Designing a minibinder against nucleoside 2-deoxyribosyltransferase

The target is nucleoside 2-deoxyribosyltransferase from Alphaproteobacteria.

Target sequence: MRRIYLAGPDVFLPDPQAQAQAKKALCARYRFAGVFPLDGGLDLSGLSPFQAGLAIARANEELMRSADLMIANATPFRGPSLDAGTAYEMGFMRALGKPVLAYANVVGSYAERVAALSGQPLARSPAGHLVDDRGMAVEAFDMADNLMIVGAVEASGAKLVLAGVPAGAEHTDLTAFERCLEQVAQLFA

Starting binder sequence: SEEKRIAKRVEKELFKLMDQAEAYLDQMEETAEETGDREKIEELMGKLEEVLEEIDEFVAENREYLEEYQFMLVEILHEDQEDFLAKNR

Co-folded model of the target and the binder:
């Protein structure tokens, strides 16, 4: 049974197991086994918080090595960009030569989200670069997130799936996730 | 919790059995396409039937530790066996 590593900030939800179960059921409808990072099956007893974090990171890397592909929840998390752990995992799978698919429950470009967070349009520096309210350059490639993230998905023969969802559903809506599964089915046909 | 740890061990064993069943299905399909060797296919079918029975017994014994998606995956393996039989009588 081919395995999909289910990356994303879903592990931080109030009920991450319910989300994992919903994603795994959808994977099963497409004839795939979903693998969720929340349960590495580790015995963390006796470890410091730091040591426990390292053990979880190693276990998640072993899960990725055992998986055939990834679907990442790239929905902006605690800022204008995707979860940093998820971005690392996308790079890890990409380096293993495995397909990386992703979705985000947001519409529009990264630059638009930076502008929205500041509450005003982006300006241009004297050098002509788009800048934020602190004068920091902002990527303007008309991409939904960082070019490395979009590039990993494109290199897999897929498209980053964007969806507008009702307020409060940003972290749980699975409509875009199922569109990723449709792309997976096409790639593995 | 101990119940969660048991469920993880049960899941791991179930996937080990399902991977065995899928390997037999893959070998049956490959044999049918490459040589059409009926004796080899029949041998592989016997092995597949044994592992599917083992899966069904394992599922029955461990039902309280399994989730709906796992039952769906087991059903898919049975459908794949039936589909092969229909195509290759």
């Amino acid at each position: 049974m081919r395995r999909i590593y289910l990356a994303g900030p879903d592990v931080f939800l109030p009920d991450p197991q319910a989300q994992a179960q919903a994603k795994k059921a959808l994977c099963a409808r497409y004839r795939f086994a979903g693998v969720f990072p929340l349960d590495g099956g580790l015995d963390l007893s006796g470890l410091s918080p730091f040591q426990a974090g390292l053990a979880i990171a190693r276990a998640n890397e072993e899960l990725m090595r055992s998986a055939d592909l990834m679907i990442a929840n790239a929905t902006p998390f605690r800022g204008p960009s995707l979860d940093a752990g998820t971005a690392y995992e996308m790079g890890f799978m990409r380096a293993l030569g495995k397909p990386v698919l992703a979705y985000a429950n947001v519409v529009g470009s990264y630059a638009e989200r930076v502008a929205a967070l500041s509450g005003q349009p982006l300006a241009r520096s004297p050098a002509g670069h788009l800048v934020d309210d602190r004068g920091m350059a902002v990527e303007a490639f008309d991409m939904a997130d960082n070019l490395m993230i979009v590039g990993a998905v494109e290199a897999s023969g897929a498209k980053l799936v964007l969806a507008g969802v009702p307020a409060g559903a940003e972290h749980t809506d699975l409509t875009a996730f199922e569109r990723c599964l449709e792309q997976v089915a096409q790639l593995f046909a | 919790s101990e119940e969660k740890r048991i469920a993880k061990r049960v899941e791991k064993e179930l996937f080990k059995l399902m991977d065995q069943a899928e390997a037999y299905l893959d070998q049956m399909e490959e044999t049918a396409e490459e040589t059409g060797d009926r004796e080899k296919i029949e041998e592989l079918m016997g092995k597949l039937e044994e592992v599917l029975e083992e899966i069904d017994e394992f599922v029955a014994e461990n039902r309280e530790y399994l989730e709906e998606y796992q039952f769906m995956l087991v059903e898919i393996l049975h459908e794949d066996q039936e589909d092969f039989l229909a195509k290759n009588r």

All structures and binding effects here are computed predictions, and none has been tested by experiment.

Trial 1 applies Phe15Tyr + Glu22Met + Tyr69Lys to the starting binder. Phe15 rests against the target's Ala33, Glu22 hydrogen-bonds to the backbone of its Met1, and Tyr69 lies across its Lys24 and Ala25. Predicted binding is much weaker, and no reliable placement of the binder emerges. Trading a ring for a positive charge beside the target's Lys24 may contribute, but the three effects cannot be separated. The starting design remains the current lead.

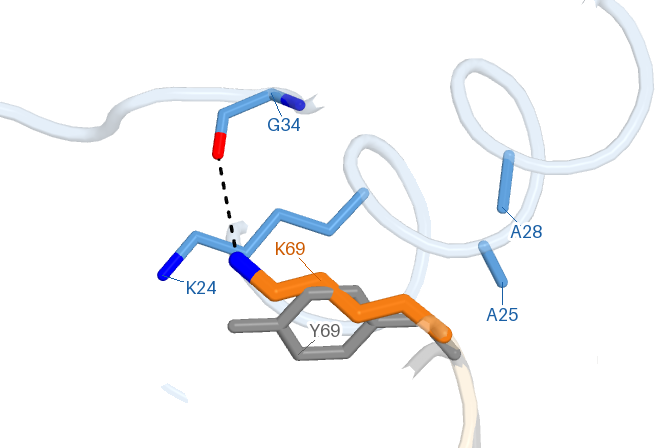
Tyr69Lys near the target's Lys24, Ala25 and Ala28, with the old side chain gray, the new one orange and target residues blue. Here and below, any dashes link polar atoms that lie close in one sampled model; the text follows the consensus of the predictions, so the two can differ.

Trial 2 is Lys4Met + Arg5Gln + Glu22Leu. Lys4 has no consistent partner, Arg5 forms a salt bridge with the target's Asp43, and Glu22 bonds to its Met1. The variant is predicted to bind better and becomes the current lead. Met4 meets the target's Gln17, Leu22 leans on its Met1, and Gln5 and Lys8 hydrogen-bond to the backbone of its Leu42 and Leu38, respectively. Together these gains plausibly outweigh the lost polar contacts.

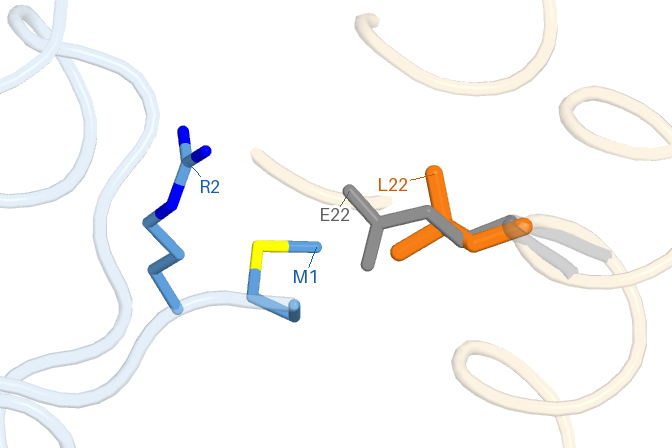
Glu22Leu beside the target's Met1 and Arg2.

Trial 3 tests Gln5Leu + Lys8Glu + Leu73Ala. Gln5 and Lys8 bond to the target's loop backbone, with Lys8 also lying along its Asp39 and Gly41, while Leu73 sits among its Met1, Ala28 and Ala33. Computed binding goes down sharply, leaving the binder's position uncertain. Alanine probably underfills that nonpolar patch, and Glu8 would bring negative charge toward the target's Asp39.

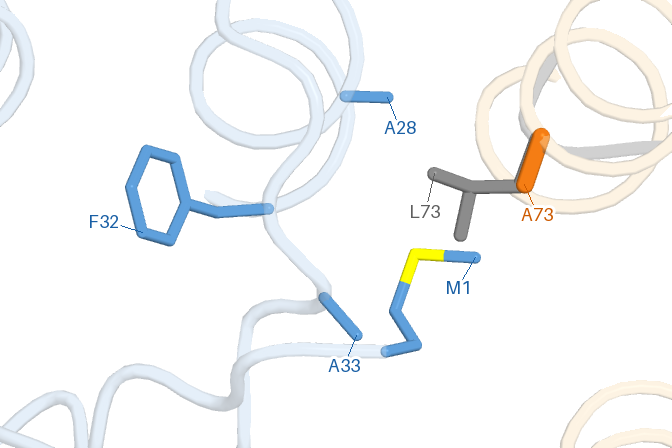
Leu73Ala, overlaid on the earlier pose, with the target's Met1, Ala28, Phe32 and Ala33.

Trial 4 combines Gln5His + Lys8Ala + Glu11Lys + Phe15Asp. Gln5 and Lys8 hold the target's loop, Glu11 sits near its similarly charged Asp39, and Phe15 touches its Ala33. The modelled interaction gets far weaker. His5, Ala8 and Asp15 find no lasting partners, Lys11 only grazes the target's Asp39, and the binder's Asp19 loses its bonds to the target's Met1 and Arg3. Removing an apparent repulsion seems poor compensation for loosening so much of the first helix.

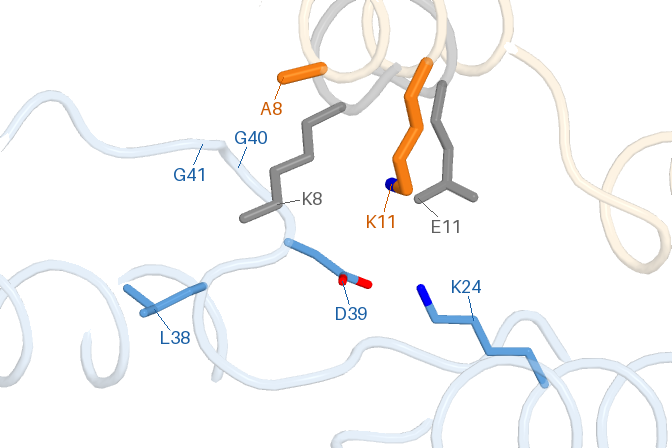
Lys8Ala and Glu11Lys near the target's Lys24, Leu38, Asp39, Gly40 and Gly41.

Trial 5 makes Glu67Tyr + Tyr69Trp + Met72Gln. Glu67, in a binder loop, touches the target's Gln21. In the third helix, Tyr69 covers the target's Gln21, Lys24 and Ala25, and Met72 meets its Ala28 and Arg29. The combination is predicted to impair binding. Tyr67 stays against the target's Gln21 and Trp69 gains a hydrogen bond to it, but Gln72 makes only slight contact and Lys8 loses much of its hold on the target's loop. Those losses may outweigh the gains.

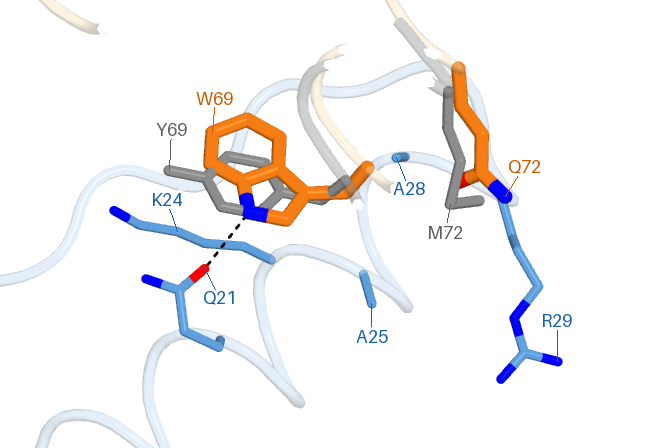
Tyr69Trp and Met72Gln with the target's Gln21, Lys24, Ala25, Ala28 and Arg29.

Trial 6 is Glu11Asp + Glu67Gln, at residues lying near the target's Asp39 and against its Gln21, respectively. Predicted binding is weaker. Gln67 keeps its contact, the shorter Asp11 has no regular partner, and the binder's Asp19 loses its hydrogen bond to the target's Met1. That bond could matter, though the contacts do not explain why these conservative substitutions disturb it.

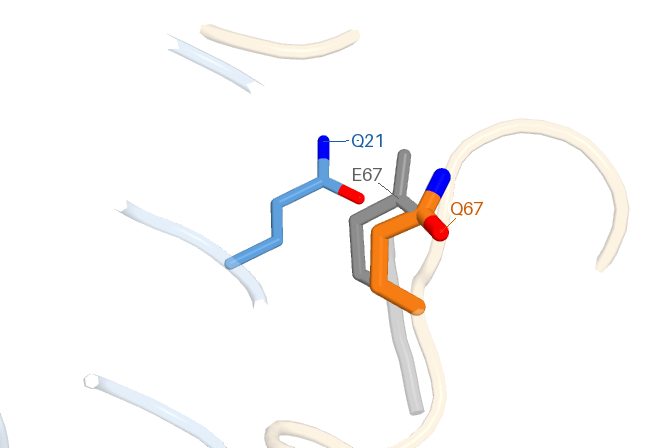
Glu67Gln beside the target's Gln21.

Trial 7 pairs Glu11Arg + Leu73Phe. Glu11 neighbors the target's Asp39, and Leu73 fits among its Met1, Ala28 and Ala33. This variant is predicted to bind much worse, with no dependable bound arrangement. A rigid ring may suit the patch less well than branched leucine, although the charge reversal could also be responsible.

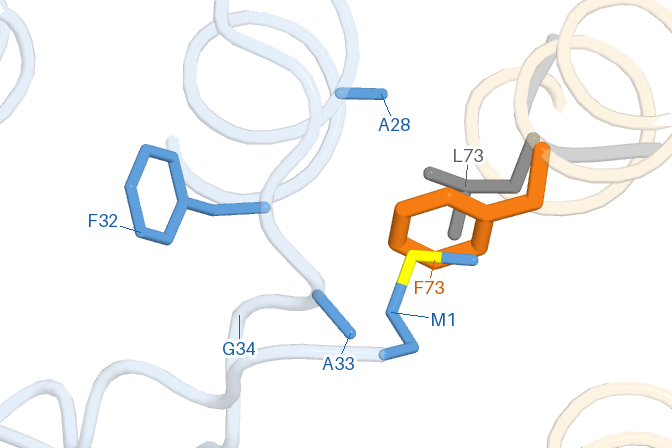
Leu73Phe, overlaid on the earlier pose, with the target's Met1, Ala28, Phe32, Ala33 and Gly34.

Trial 8 introduces Phe15Glu + Ile76Glu, replacing side chains that rest on the target's Ala33 and Arg31, respectively. Computed binding falls steeply. Glu15 forms a salt bridge with the target's Arg3, and residue 76 gains a backbone hydrogen bond with its Arg31. However, the binder's Asp19 loses its own bridge to Arg3, and Leu73 leaves the target's Ala33. The salt bridge has merely changed hands, probably at the cost of nonpolar burial.

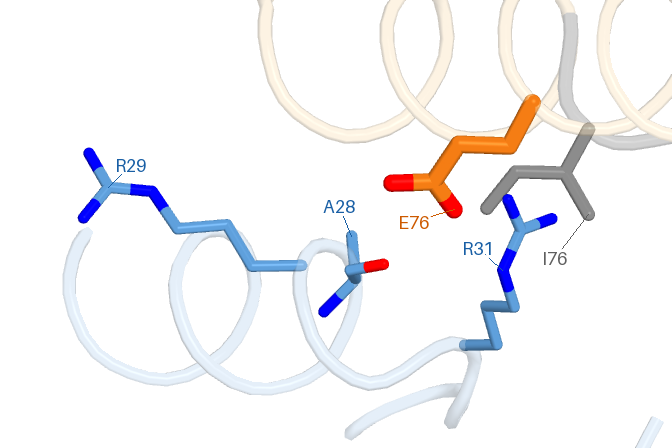
Ile76Glu near the target's Ala28, Arg29 and Arg31.

Trial 9 is Asp19Met + Met72Arg. Asp19 bonds to the target's Met1 backbone and Arg3, while Met72 lies on its Ala28 and Arg29. The modelled interaction gets stronger, making this the current lead. Met19 rests along the target's Arg3, and Arg72 approaches its Arg31 despite their shared charge. The binder also shifts: Lys8 gives up loop contacts, but Glu11 pairs with the target's Lys24, Lys12 reaches its Gly40, and Phe15 settles against its Val35. This reseating may explain more than either new side chain's own contacts.

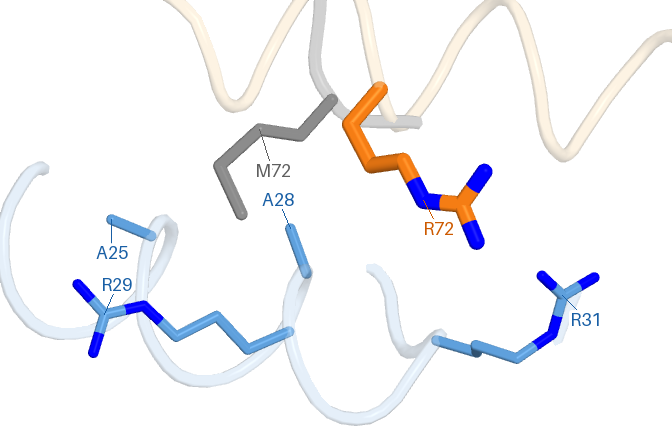
Met72Arg with the target's Ala25, Ala28, Arg29 and Arg31.

Trial 10 tests Glu11His + Lys12Gln + Phe15Thr + Asp80Ile. Glu11 and Lys12 engage the target's Lys24 and Gly40, Phe15 nestles among its Val35, Asp39, Gly40 and Leu63, and Asp80 hydrogen-bonds to its Met1 backbone. Predicted binding is far weaker, and the complex cannot be modelled reliably. Threonine is probably too small to replace the ring, and the salt bridge and hydrogen bond are also likely forfeited.

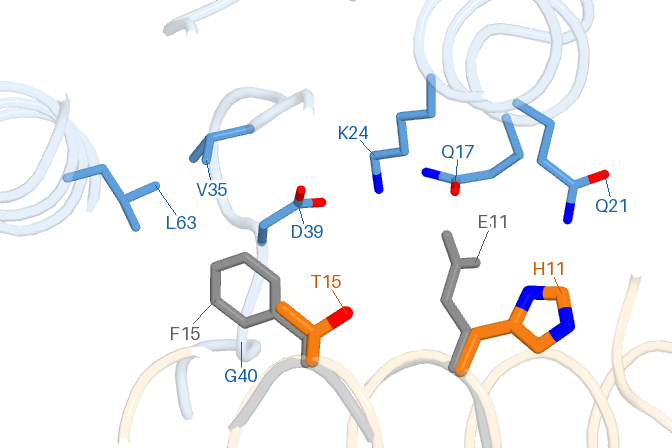
Phe15Thr and Glu11His, overlaid on the earlier pose, with target residues including Lys24, Val35, Asp39, Gly40 and Leu63.

Trial 11 makes Glu67Gln + Leu73Val. Glu67 now only brushes the target's Gln21, whereas Leu73 still contacts its Met1, Ala28 and Ala33. The pair is predicted to impair binding severely, and the binder's placement is unresolved. Valine's shorter reach is a reasonable suspect, but Glu67Gln also accompanied the predicted decline in trial 6.

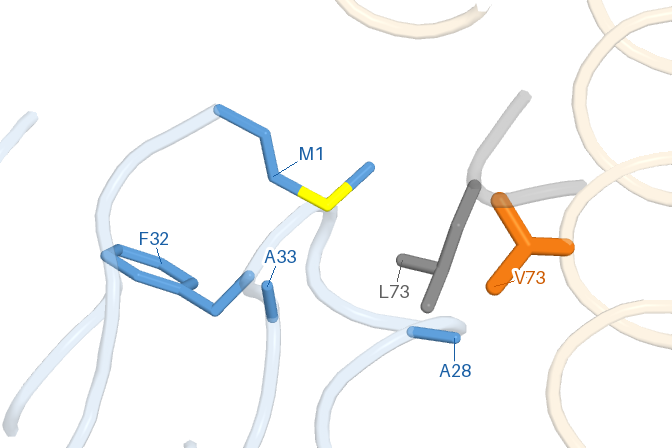
Leu73Val with the target's Met1, Ala28, Phe32 and Ala33.

Trial 12 combines Glu67Arg + Tyr69His + Leu73Val. Glu67 skims the target's Gln21, Tyr69 covers its Lys24 and Ala25, and Leu73 occupies the same nonpolar patch. Computed binding goes down a long way. Arg67 touches the target's Gln21 and His69 hydrogen-bonds to it, but Val73 retains only the target's Met1, losing both alanines. This supports the inference that position 73 needs leucine's reach.

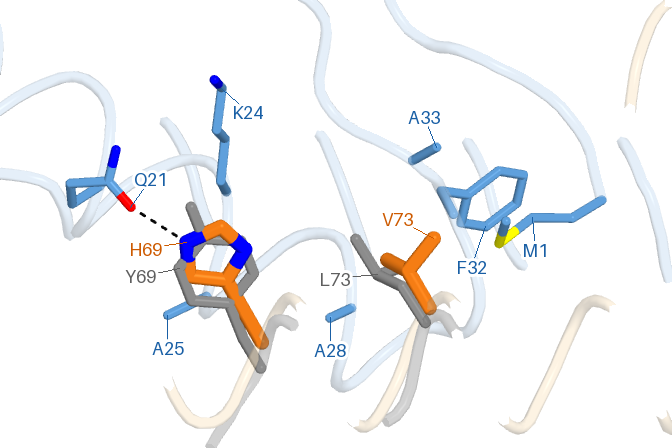
Tyr69His and Leu73Val with target residues including Met1, Gln21, Lys24, Ala25, Ala28 and Ala33.

Trial 13 is Phe15Met + Leu22Lys. Phe15 sits in the site around the target's Val35 and Leu63, and Leu22 touches its Met1 and Arg3. The modelled interaction gets much weaker. Met15 leaves that site and makes only glancing contact with the target's Arg3 and Ala33. Lys22 keeps the target's Met1, but the binder's Asp26 loses a salt bridge to Arg3. A flexible chain seems a poor stand-in for the ring, and positive charge near Arg3 may add to the cost.

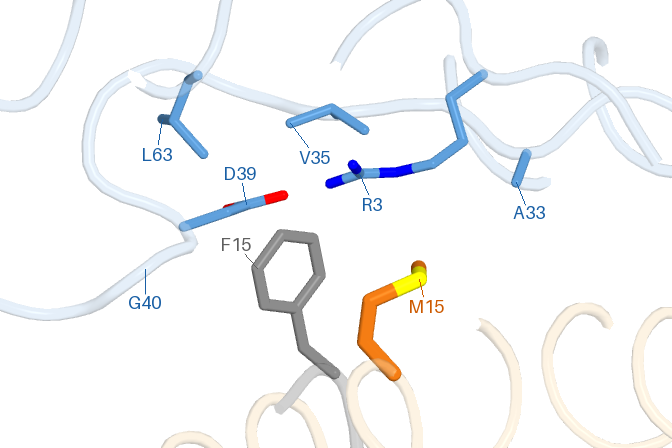
Phe15Met with the target's Arg3, Ala33, Val35, Asp39, Gly40 and Leu63.

Trial 14 pairs Phe15Leu + Asp80Ile. Phe15 lies against the target's Val35, Asp39, Gly40 and Leu63, and Asp80 bonds to its Met1 backbone. The variant is predicted to bind far worse, and no trustworthy pose is found. Leucine lacks the ring's broad face and isoleucine's side chain cannot hydrogen-bond, so either substitution could be the cause.

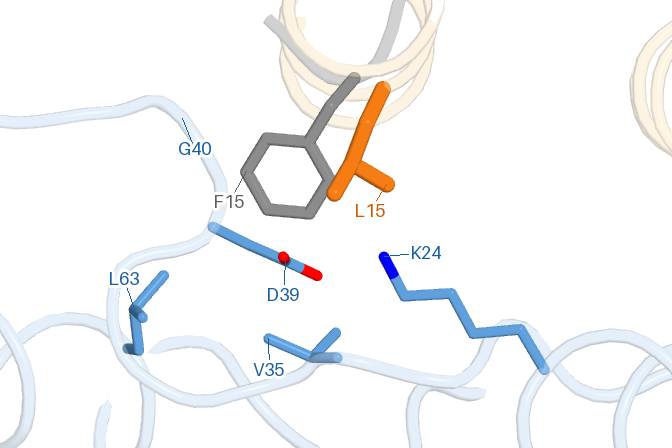
Phe15Leu, overlaid on the earlier pose, with the target's Lys24, Val35, Asp39, Gly40 and Leu63.

Trial 15 introduces Gln5Glu + Lys12Asp + Leu22Asp + Tyr69Trp. Gln5 now has no stable partner, Lys12 touches the target's Gly40, Leu22 its Met1 and Arg3, and Tyr69 its Lys24 and Ala25. Predicted binding is stronger, and this becomes the current lead. Glu5 stays unengaged, while Asp12 hydrogen-bonds to the target's Gly40 backbone despite the nearby Asp39, which Lys8 now pairs with. Asp22 bonds to the target's Met1 backbone and forms a salt bridge with its Arg3, as the binder's Asp26 lets go. Trp69 and Glu11 both hydrogen-bond to the target's Gln21. The gain probably reflects this whole network, since Trp69 in other company did not raise predicted binding in trial 5.

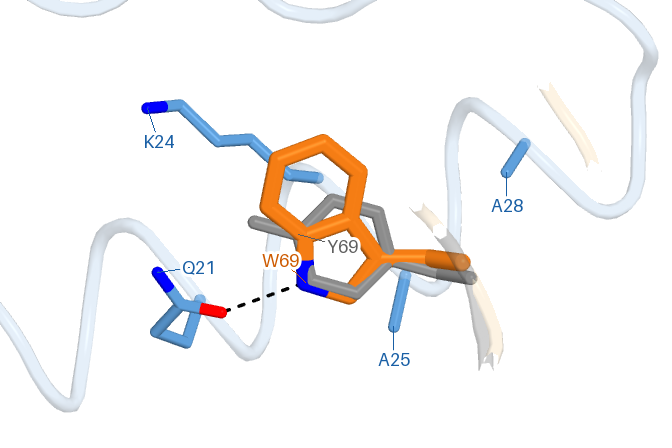
Tyr69Trp with the target's Gln21, Lys24, Ala25 and Ala28.

Trial 16 tests Met19Asp + Asp22Glu + Trp69Tyr + Arg72Glu. Met19 and Asp22 engage the target's Arg3, Asp22 also holds its Met1, Trp69 bonds to its Gln21, and Arg72 lies near its Arg31. Computed binding drops greatly. Asp19 takes over the salt bridge from position 22, both hydrogen bonds to the target's Gln21 disappear, and Glu72 hardly reaches the target. Reversing an unfavorable-looking charge apparently cannot offset the weakened network.

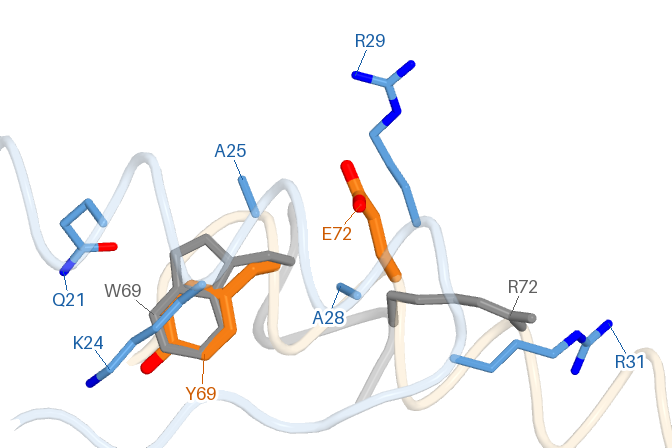
Trp69Tyr and Arg72Glu with target residues including Gln21, Lys24, Ala25, Ala28 and Arg31.

The best design is that of trial 15, which has a confidently modelled interface and is predicted to bind far better than the start. It carries Lys4Met + Arg5Glu + Lys12Asp + Asp19Met + Glu22Asp + Tyr69Trp + Met72Arg.

Final binder sequence: SEEMEIAKRVEDELFKLMMQADAYLDQMEETAEETGDREKIEELMGKLEEVLEEIDEFVAENREYLEEWQFRLVEILHEDQEDFLAKNR

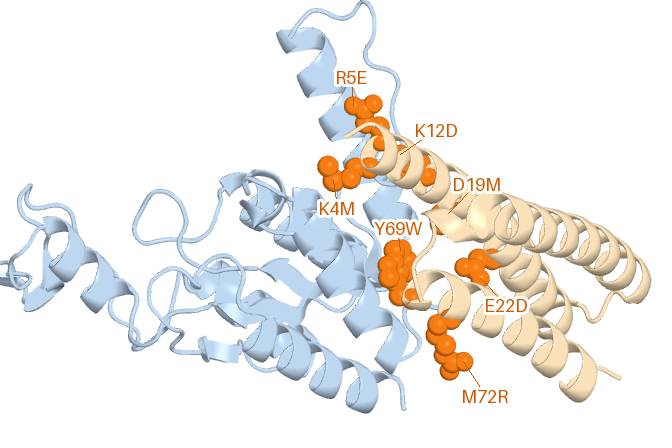
The whole final complex, with the target pale blue, the binder pale orange and side chains that differ from the start as orange spheres.

The predictions favor two nonpolar anchors on the binder: Phe15 against the target's Val35 and Leu63, and Leu73 among its Met1, Ala28 and Ala33. Every variant replacing either has much weaker predicted binding, although each also carries other substitutions. They also favor a large aromatic residue at 69 over the target's Lys24 and Ala25, with tryptophan adding a hydrogen bond to its Gln21, and nonpolar Met19 and Ile76 along its Arg3 and Arg31, respectively.

Around these, the predictions favor well-placed polar groups: Lys8 for the target's Asp39, Glu11 for its Gln21 and Lys24, Asp12 for its Gly40 backbone, Asp22 for its Met1 and Arg3, Glu79 for its Arg31, and Asp80 for its Met1 backbone. They argue against resizing the anchors, exchanging them for charged residues, or replacing Glu11 or Arg72 merely because a like charge lies nearby.